Biochemist: The target is a bacterial FeoB-type G domain-containing protein: MNIVLVGNPNVGKSVIFNALTGKYVTVSNYPGTTVEVAKGVGKFSGHTLSVIDTPGVNSLTAHSEDEKVTKDILSRSDISAIVQVADSKNMKRSLLLTLELMELNIPLVLNLK

The starting antibody Fv, numbered sequentially along each chain, is: VH: EVQLQESGAELMKPGASVKISCKATGYNITSRIIEWIKQRPGHSLEWIGEINASTGRTYYNEKVKGKVTFTADASSNTAYMQLSSLTSEDSAVYYCARKDDGFDYWGQGTTLTVSS VL: DIELTQSPATLSVTPGDSVSLSCRASQSIVAFVHWYQQKSHESPRLLIKYADDLLSGIPSRFSGSGSGTDFTLSINSVETEDFGVYFCQQTDFGYATFGGGTKLDIK

Predicted structure:
């Protein structure tokens, strides 16, 4: 079961990542880039999860290297759910990203901080 | 039930090209990544790369860059691997597999023999 | 590049013995390790995902353990159907690596 975390820059996505994985994580550059991506494995309700923490992005337009990496990760057909971590203090920016994520037709959970 | 059916064994001459097919039944190939694996006699499994059939995105092992091309046809539910400029080092069994966490379903393997 | 070293290369046992197969990664891969069985003239079969998660339909005598760099596949009371080659695998973004395999032979 593969979970992908997405959010705007600096929304505290790492807190949710740590809660889902709880244990060992690895950070490496995404293939062919200098963009760091974190991965971890956790247990939730008796299921093993693979969790990917994408770089913070304001859109999926693929203008920046972070956006290109995030979009490439989200193009995987084996994603079980997207968890968007959003900052309630900047809802306009968060909701714009939410609308783009909804177009992917992947189960989406919005986590408000 | 999920099945991956590969094309039959191939006997090829050096310098030729070959295209191996992997037809899926029991699921839609656009819903999971398709992986390709090589196994030479007496050797371990060697990852060749993967294709996302819904987007066409591919990743190749750096060791096979320029040798291999992946394609997929969603309408026939079939993935393809083409090997070019064949040498005796390409003689192996080639597997396709579905990725769902690990590689949970494998094709039966296609034996490729390259001889002069 | 991540290398996976499996040991021993060959393990000869009598049915009923319990065995442990080792897989060591050249750097930490957390728990992104899968285990496969390959019998003679057959395709590989996924046994365990994420180091310790046994697939449905795989006998409970199989188990996996480990994290970081050292991983183990254990078979409690080997049966005659268990003989073959066992591979560990790591997966990453657009990349995978297999170990060299451990052949489990009848003694």
């Amino acid at each position: 079961m593969n979970i992908v975390l997405v959010g705007n820059p600096n929304v505290g996505k790492s807190v949710i990542f740590n809660a889902l994985t709880g244990k060992y994580v690895t950070v490496s550059n995404y293939p062919g880039t200098t963009v760091e991506v974190a991965k971890g494995v956790g247990k939730f309700s008796g299921h093993t999860l693979s969790v990917i923490d994408t770089p913070g992005v304001n859109s999926l337009t693929a203008h920046s290297e972070d956006e290109k990496v995030t979009k490439d990760i989200l193009s995987r057909s084996d994603i079980s759910a997207i968890v968007q971590v959003a900052d309630s203090k900047n809802m306009k920016r968060s909701l714009l990203l939410t609308l783009e994520l909804m177009e992917l037709n992947i189960p989406l959970v919005l986590n408000l901080k | 039930e999920v099945q991956l059916q590969e094309s039959g064994a191939e006997l090829m001459k050096p310098g030729a090209s070959v295209k191996i097919s992997c037809k899926a039944t029991g699921y839609n190939i656009t819903s999971r990544i398709i992986e390709w694996i090589k196994q030479r006699p007496g050797h371990s499994l060697e990852w060749i790369g993967e294709i996302n059939a819904s987007t066409g995105r591919t990743y190749y092992n750096e060791k096979v860059k320029g040798k291999v091309t992946f394609t997929a046809d969603a309408s026939s539910n079939t993935a393809y691997m083409q090997l070019s400029s064949l040498t005796s080092e390409d003689s192996a069994v080639y597997y396709c597999a579905r990725k769902d966490d690990g590689f949970d379903y494998w094709g039966q393997g296609t034996t490729l023999t390259v001889s002069s | 590049d991540i290398e996976l070293t499996q040991s021993p290369a060959t393990l000869s046992v009598t049915p009923g013995d319990s065995v442990s197969l080792s897989c060591r990664a050249s750097q930490s891969i957390v728990a992104f390790v899968h285990w496969y069985q390959q019998k003679s003239h057959e395709s590989p079969r996924l046994l365990i995902k994420y180091a310790d998660d046994l697939l449905s339909g795989i006998p409970s005598r199989f188990s996996g353990s480990g994290s970081g760099t050292d991983f183990t596949l254990s078979i409690n009371s080997v049966e005659t159907e268990d003989f073959g080659v066992y591979f560990c695998q790591q997966t990453d973004f657009g990349y995978a690596t297999f170990g060299g395999g451990t052949k489990l032979d009848i003694k």

Structural biologist: All structures and binding effects here are computed predictions, not measurements.

Biochemist: How does VH Ser54Tyr affect the bound state?

Structural biologist: Its predicted stability is unaltered. This CDR-H2 serine only grazes target Ser75, and tyrosine finds no steady partner. VL Ala31 also loses its packing against target Val41, at no evident cost.

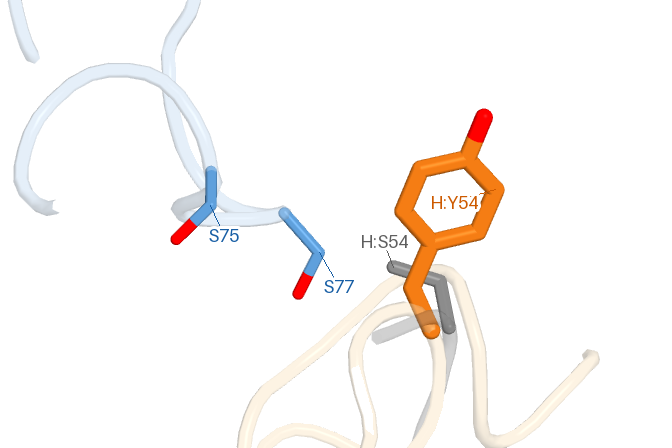
VH Ser54Tyr near target Ser75 and Ser77, with the old side chain gray, the new one orange and target residues blue. Only one of the repeated predictions is pictured each time, with dashes for its possible hydrogen bonds; a bond that most other predictions lack is treated as absent in the text.

Biochemist: Is VL Ser28Asn + Phe93Tyr a better binder than the current lead?

Structural biologist: No, they are predicted to be on par. Either residue at VL 28 just brushes target Thr26. In CDR-L3, Phe93 lies against target Tyr30, Pro31, Val37, Lys39, Ile52 and Ile73. Tyrosine instead hydrogen-bonds to target Tyr30 and Asp72 and rests on Tyr30 and Arg76, perhaps offsetting the lost packing.

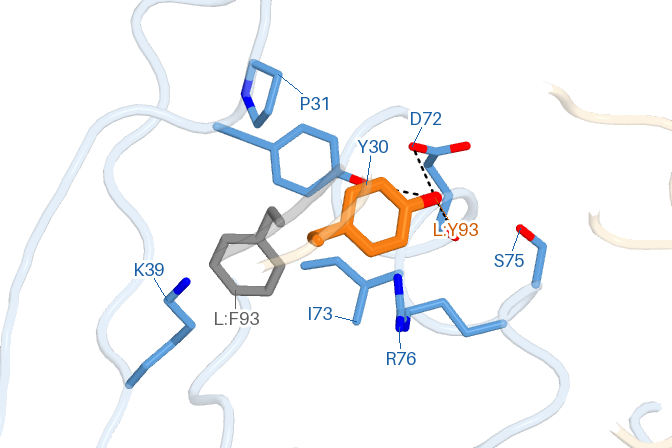
VL Phe93Tyr with target Tyr30, Pro31, Lys39, Asp72 and Arg76.

Biochemist: Is VH Ser31Lys likely to gain or lose affinity?

Structural biologist: It is predicted to lose affinity. The CDR-H1 serine lightly touches target Ser77 and Asp78, whereas lysine holds no contact. So small a change hardly explains the loss.

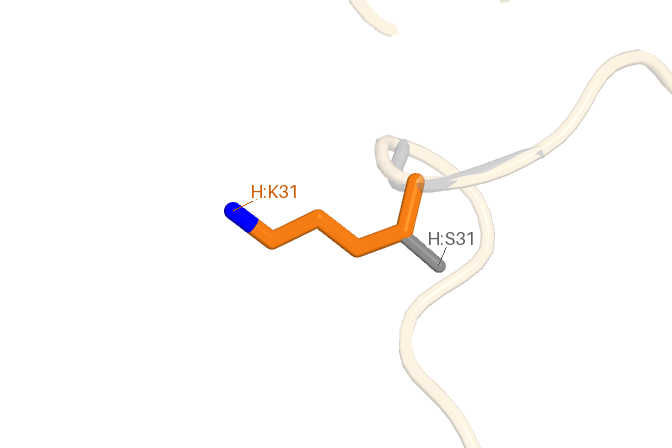
VH Ser31Lys, with the old binder overlaid on the new pose and no target residue near enough to draw.

Biochemist: What does VL Phe32Tyr do to the bound state?

Structural biologist: It is predicted to stabilise it, making this the current lead. In CDR-L1, phenylalanine covers target Lys39, Gly40 and Val41. Tyrosine keeps much of that packing and adds hydrogen bonds to target Ser50 and the Gly40 backbone. Its hydroxyl probably satisfies polar groups on these strands that phenylalanine cannot.

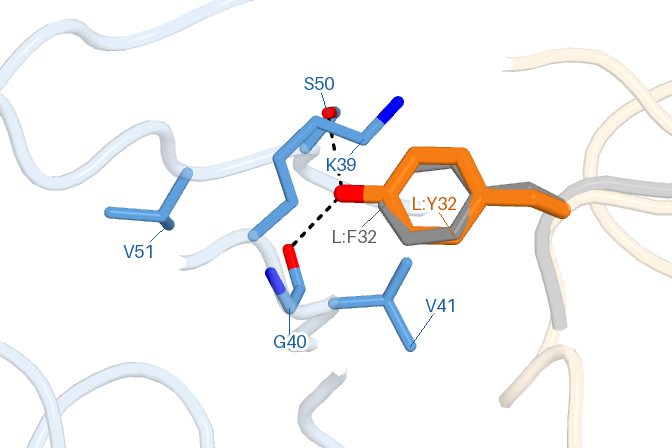
VL Phe32Tyr with target Lys39, Gly40, Val41 and Ser50.

Biochemist: Does VH Tyr59Trp make a better binder?

Structural biologist: No, the prediction puts them level. In this comparison the CDR-H2 tyrosine skims target Asp72 and tryptophan skims Arg76, exchanging one marginal contact for another.

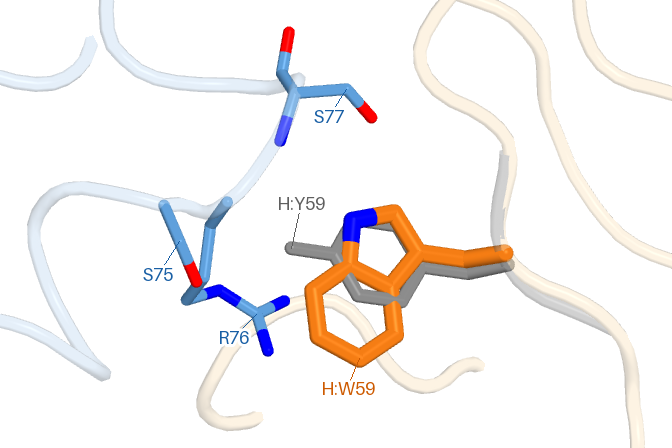
VH Tyr59Trp near target Ser75, Arg76 and Ser77, with the old binder overlaid on the new pose.

Biochemist: Which way does affinity go with VH Thr30Leu?

Structural biologist: Down, in the model. Leucine loses this CDR-H1 threonine's faint contact with target Ser77, and the binder shifts. VH Glu50 and Asn52 gain hydrogen bonds to target Ser77, but Glu50 approaches the like-charged target Asp78, and VL Val30 leaves target Val25. The rearrangement may be what costs affinity.

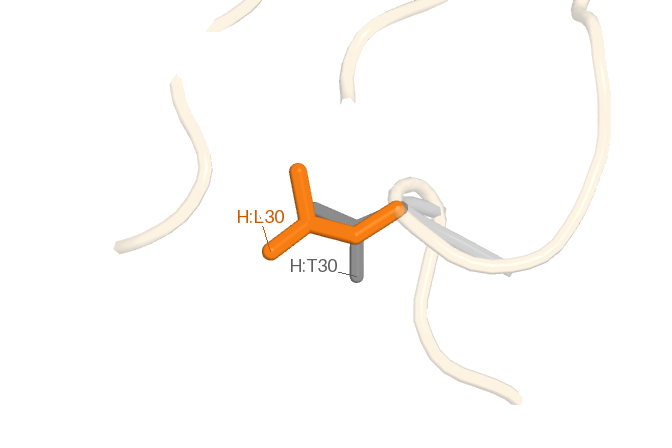
VH Thr30Leu, with the old binder overlaid on the new pose and no target residue within drawing range.

Biochemist: How does the bound state respond to VH Arg32His + VL Asp53His?

Structural biologist: It is predicted to be strongly destabilised. VH Arg32 in CDR-H1 grazes target Ser77, and VL Asp53 in CDR-L2 hydrogen-bonds to the backbone of target Thr48. With both histidines the binder cannot be placed reliably, and neither mutation can be singled out.

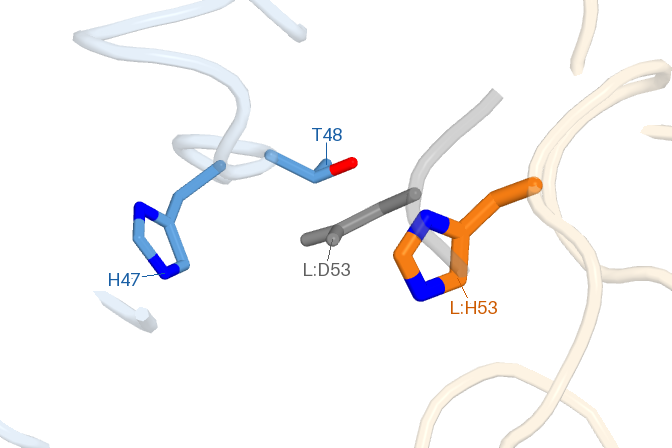
VL Asp53His beside target His47 and Thr48.

Biochemist: Would VL Tyr32Trp + Asp92Val bind better than the current lead?

Structural biologist: No, it is expected to bind far more poorly. Tryptophan lacks the hydroxyl at the target's Gly40 and Ser50, and valine cannot keep the salt bridge from CDR-L3 Asp92 to target Lys39. Either could matter, but no dependable pose emerges to show how.

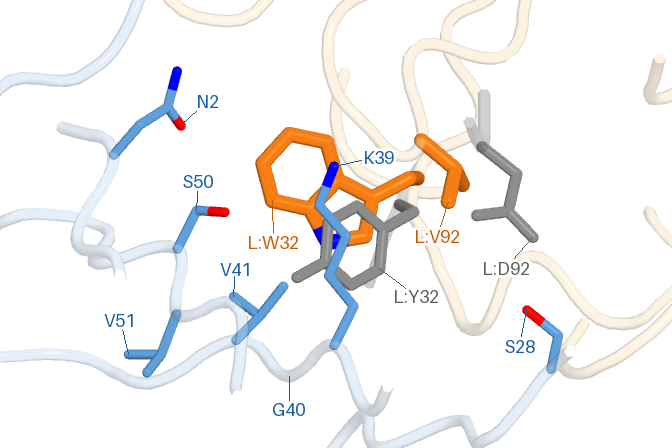
VL Tyr32Trp + Asp92Val with target Lys39, Gly40, Val41 and Ser50.

Biochemist: Should VL Asp92Pro gain or lose affinity?

Structural biologist: The prediction is a loss. The salt bridge to target Lys39 dwindles to a glancing touch. That suggests the negative charge matters, although proline may also constrain the loop.

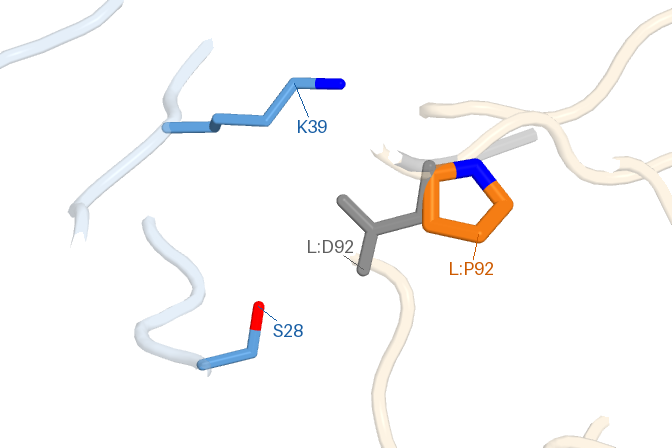
VL Asp92Pro near target Ser28 and Lys39.

Biochemist: What is the impact of VL Val30Ala on the bound state?

Structural biologist: It is modelled as more stable, so Ala30 joins Tyr32 in the current lead. The CDR-L1 valine touches target Tyr24, Val25 and Thr26, while alanine keeps only the latter two. A smaller side chain may sit more comfortably here, though the contacts alone do not explain the gain.

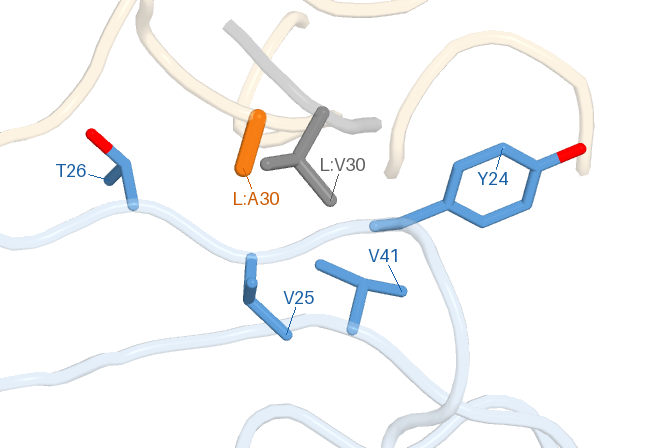
VL Val30Ala with target Tyr24, Val25, Thr26 and Val41.

Biochemist: Is the VL Phe93Met candidate the better binder?

Structural biologist: No, it is predicted to be much poorer. Methionine retains target Tyr30 and Pro31 but gives up Val37, Lys39 and Ile52. The binder shifts, forming some contacts elsewhere but breaking the hydrogen bond from VL Tyr32 to target Gly40. Since tyrosine was tolerated, this site seems to need an aromatic ring.

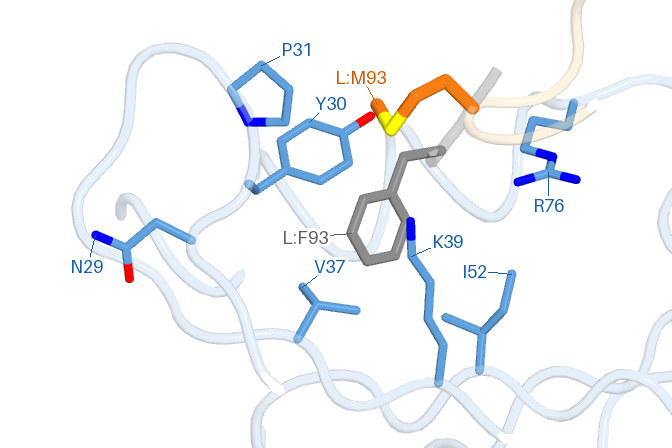
VL Phe93Met with target Tyr30, Pro31, Val37, Lys39 and Ile52.

Biochemist: How is affinity likely to change with VH Tyr59Trp + VL Asp52Ser?

Structural biologist: A large loss is predicted. VH 59 trades a hydrogen bond to target Asp72 for packing on Ser75 and Arg76. In CDR-L2, serine drops the salt bridge from VL Asp52 to target Lys43, and framework VL Ser67 leaves target Tyr24. New contacts with target Asp78 apparently fail to compensate. This pair alone cannot apportion the blame.

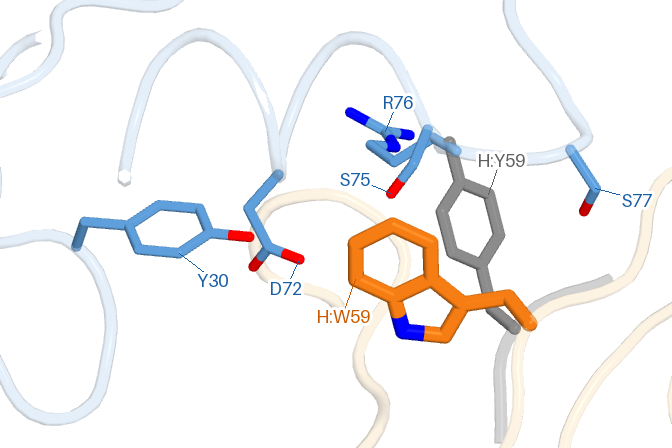
VH Tyr59Trp near target Asp72, Ser75 and Arg76, with the old binder overlaid on the new pose.

Biochemist: And the bound state with VL Asp52Ser alone?

Structural biologist: It is computed to be less stable. The bridge to target Lys43 disappears, despite which VH Tyr59 gains a hydrogen bond to target Tyr30. Short, neutral serine presumably cannot replace the charge pairing.

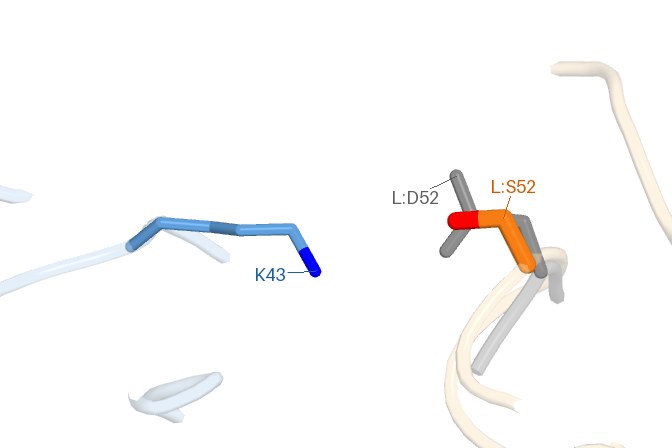
VL Asp52Ser beside target Lys43.

Biochemist: Does VH Tyr59Trp alone improve on the current lead, now that it has VL Ala30?

Structural biologist: No, predicted binding is about equal. Packing on target Arg76 seems to balance the lost hydrogen bond to Asp72. That points to VL Ser52 as the main liability when the two are combined.

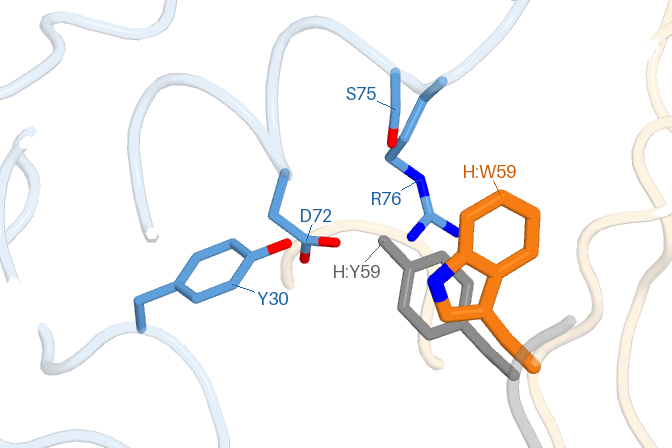
VH Tyr59Trp with target Tyr30, Asp72, Ser75 and Arg76.

Biochemist: Does VH Tyr59Trp + VL Ala31Leu gain or lose affinity?

Structural biologist: Likely neither, as predicted affinity holds. Tryptophan keeps the hydrogen bond to target Asp72 and leans on Ser75 and Arg76. In CDR-L1, leucine adds target Tyr24 to alanine's contact with Val41. Further hydrogen bonds appear elsewhere, yet the extra contacts bring no evident benefit.

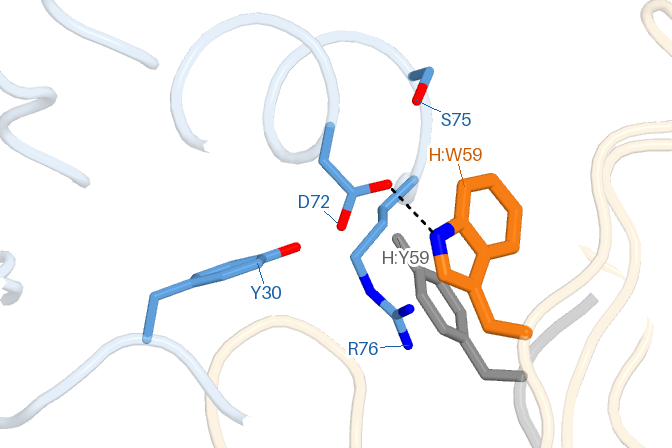
VH Tyr59Trp, from the pair with VL Ala31Leu, near target Asp72, Ser75 and Arg76.

Biochemist: How does VH Ile33Ala + Tyr59Trp affect the bound state?

Structural biologist: It is predicted to be stabilised, and both mutations enter the current lead. In CDR-H1, Ile33 only brushes target Arg76, Ser77 and Asp78, while Ala33 hydrogen-bonds to Ser77 through its backbone. Trp59 keeps the bond to target Asp72 and packs against Asp72, Ser75 and Arg76. VH Glu50 and Asn52 settle against target Arg76 and Ser77, and VH Lys99 gains a salt bridge to target Asp78. Tryptophan alone is neutral, so alanine may let this loop approach more closely, though it is never tested separately.

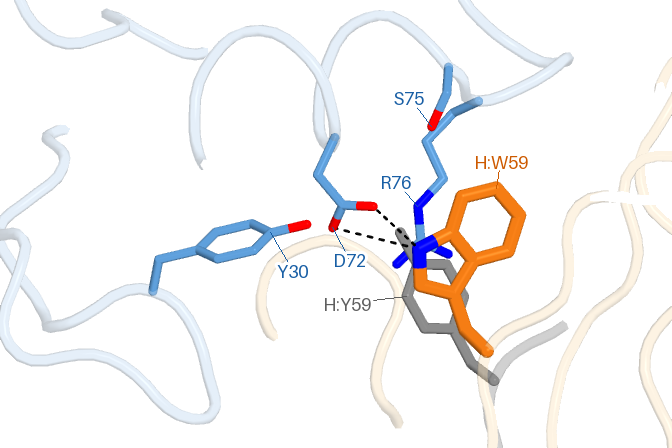
VH Tyr59Trp, from the pair with VH Ile33Ala, near target Asp72, Ser75 and Arg76.

Biochemist: Which candidate is best overall?

Structural biologist: That one, with VH Ile33Ala + Tyr59Trp and VL Val30Ala + Phe32Tyr. It has a confidently modelled interface and is predicted to bind far better than the start.

Its sequence is: VH: EVQLQESGAELMKPGASVKISCKATGYNITSRAIEWIKQRPGHSLEWIGEINASTGRTWYNEKVKGKVTFTADASSNTAYMQLSSLTSEDSAVYYCARKDDGFDYWGQGTTLTVSS VL: DIELTQSPATLSVTPGDSVSLSCRASQSIAAYVHWYQQKSHESPRLLIKYADDLLSGIPSRFSGSGSGTDFTLSINSVETEDFGVYFCQQTDFGYATFGGGTKLDIK

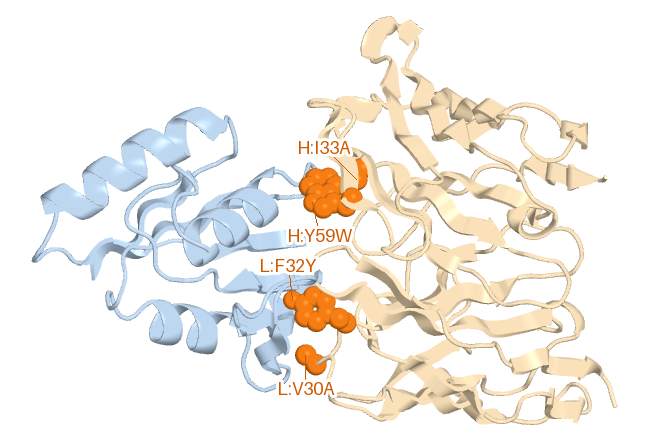
The whole final complex, with the target pale blue, the binder pale orange and side chains that differ from the start as orange spheres.

Biochemist: What does this target want from a binder?

Structural biologist: In VL, the predictions favour tyrosine at 32, bonding to target Gly40 and Ser50, and an aromatic ring at 93 against target Tyr30. They also favour aspartates at 52 and 92 opposite target Lys43 and Lys39, and a small residue at 30.

In VH, they favour alanine at 33 together with tryptophan at 59, against the target stretch from Asp72 to Asp78. There VH Glu50, Arg57 and Lys99 pair with target Arg76, Asp72 and Asp78, respectively.

They argue against neutralising those two VL aspartates, putting methionine at VL 93, introducing leucine at VH 30 or lysine at VH 31, and combining histidines at VH 32 and VL 53.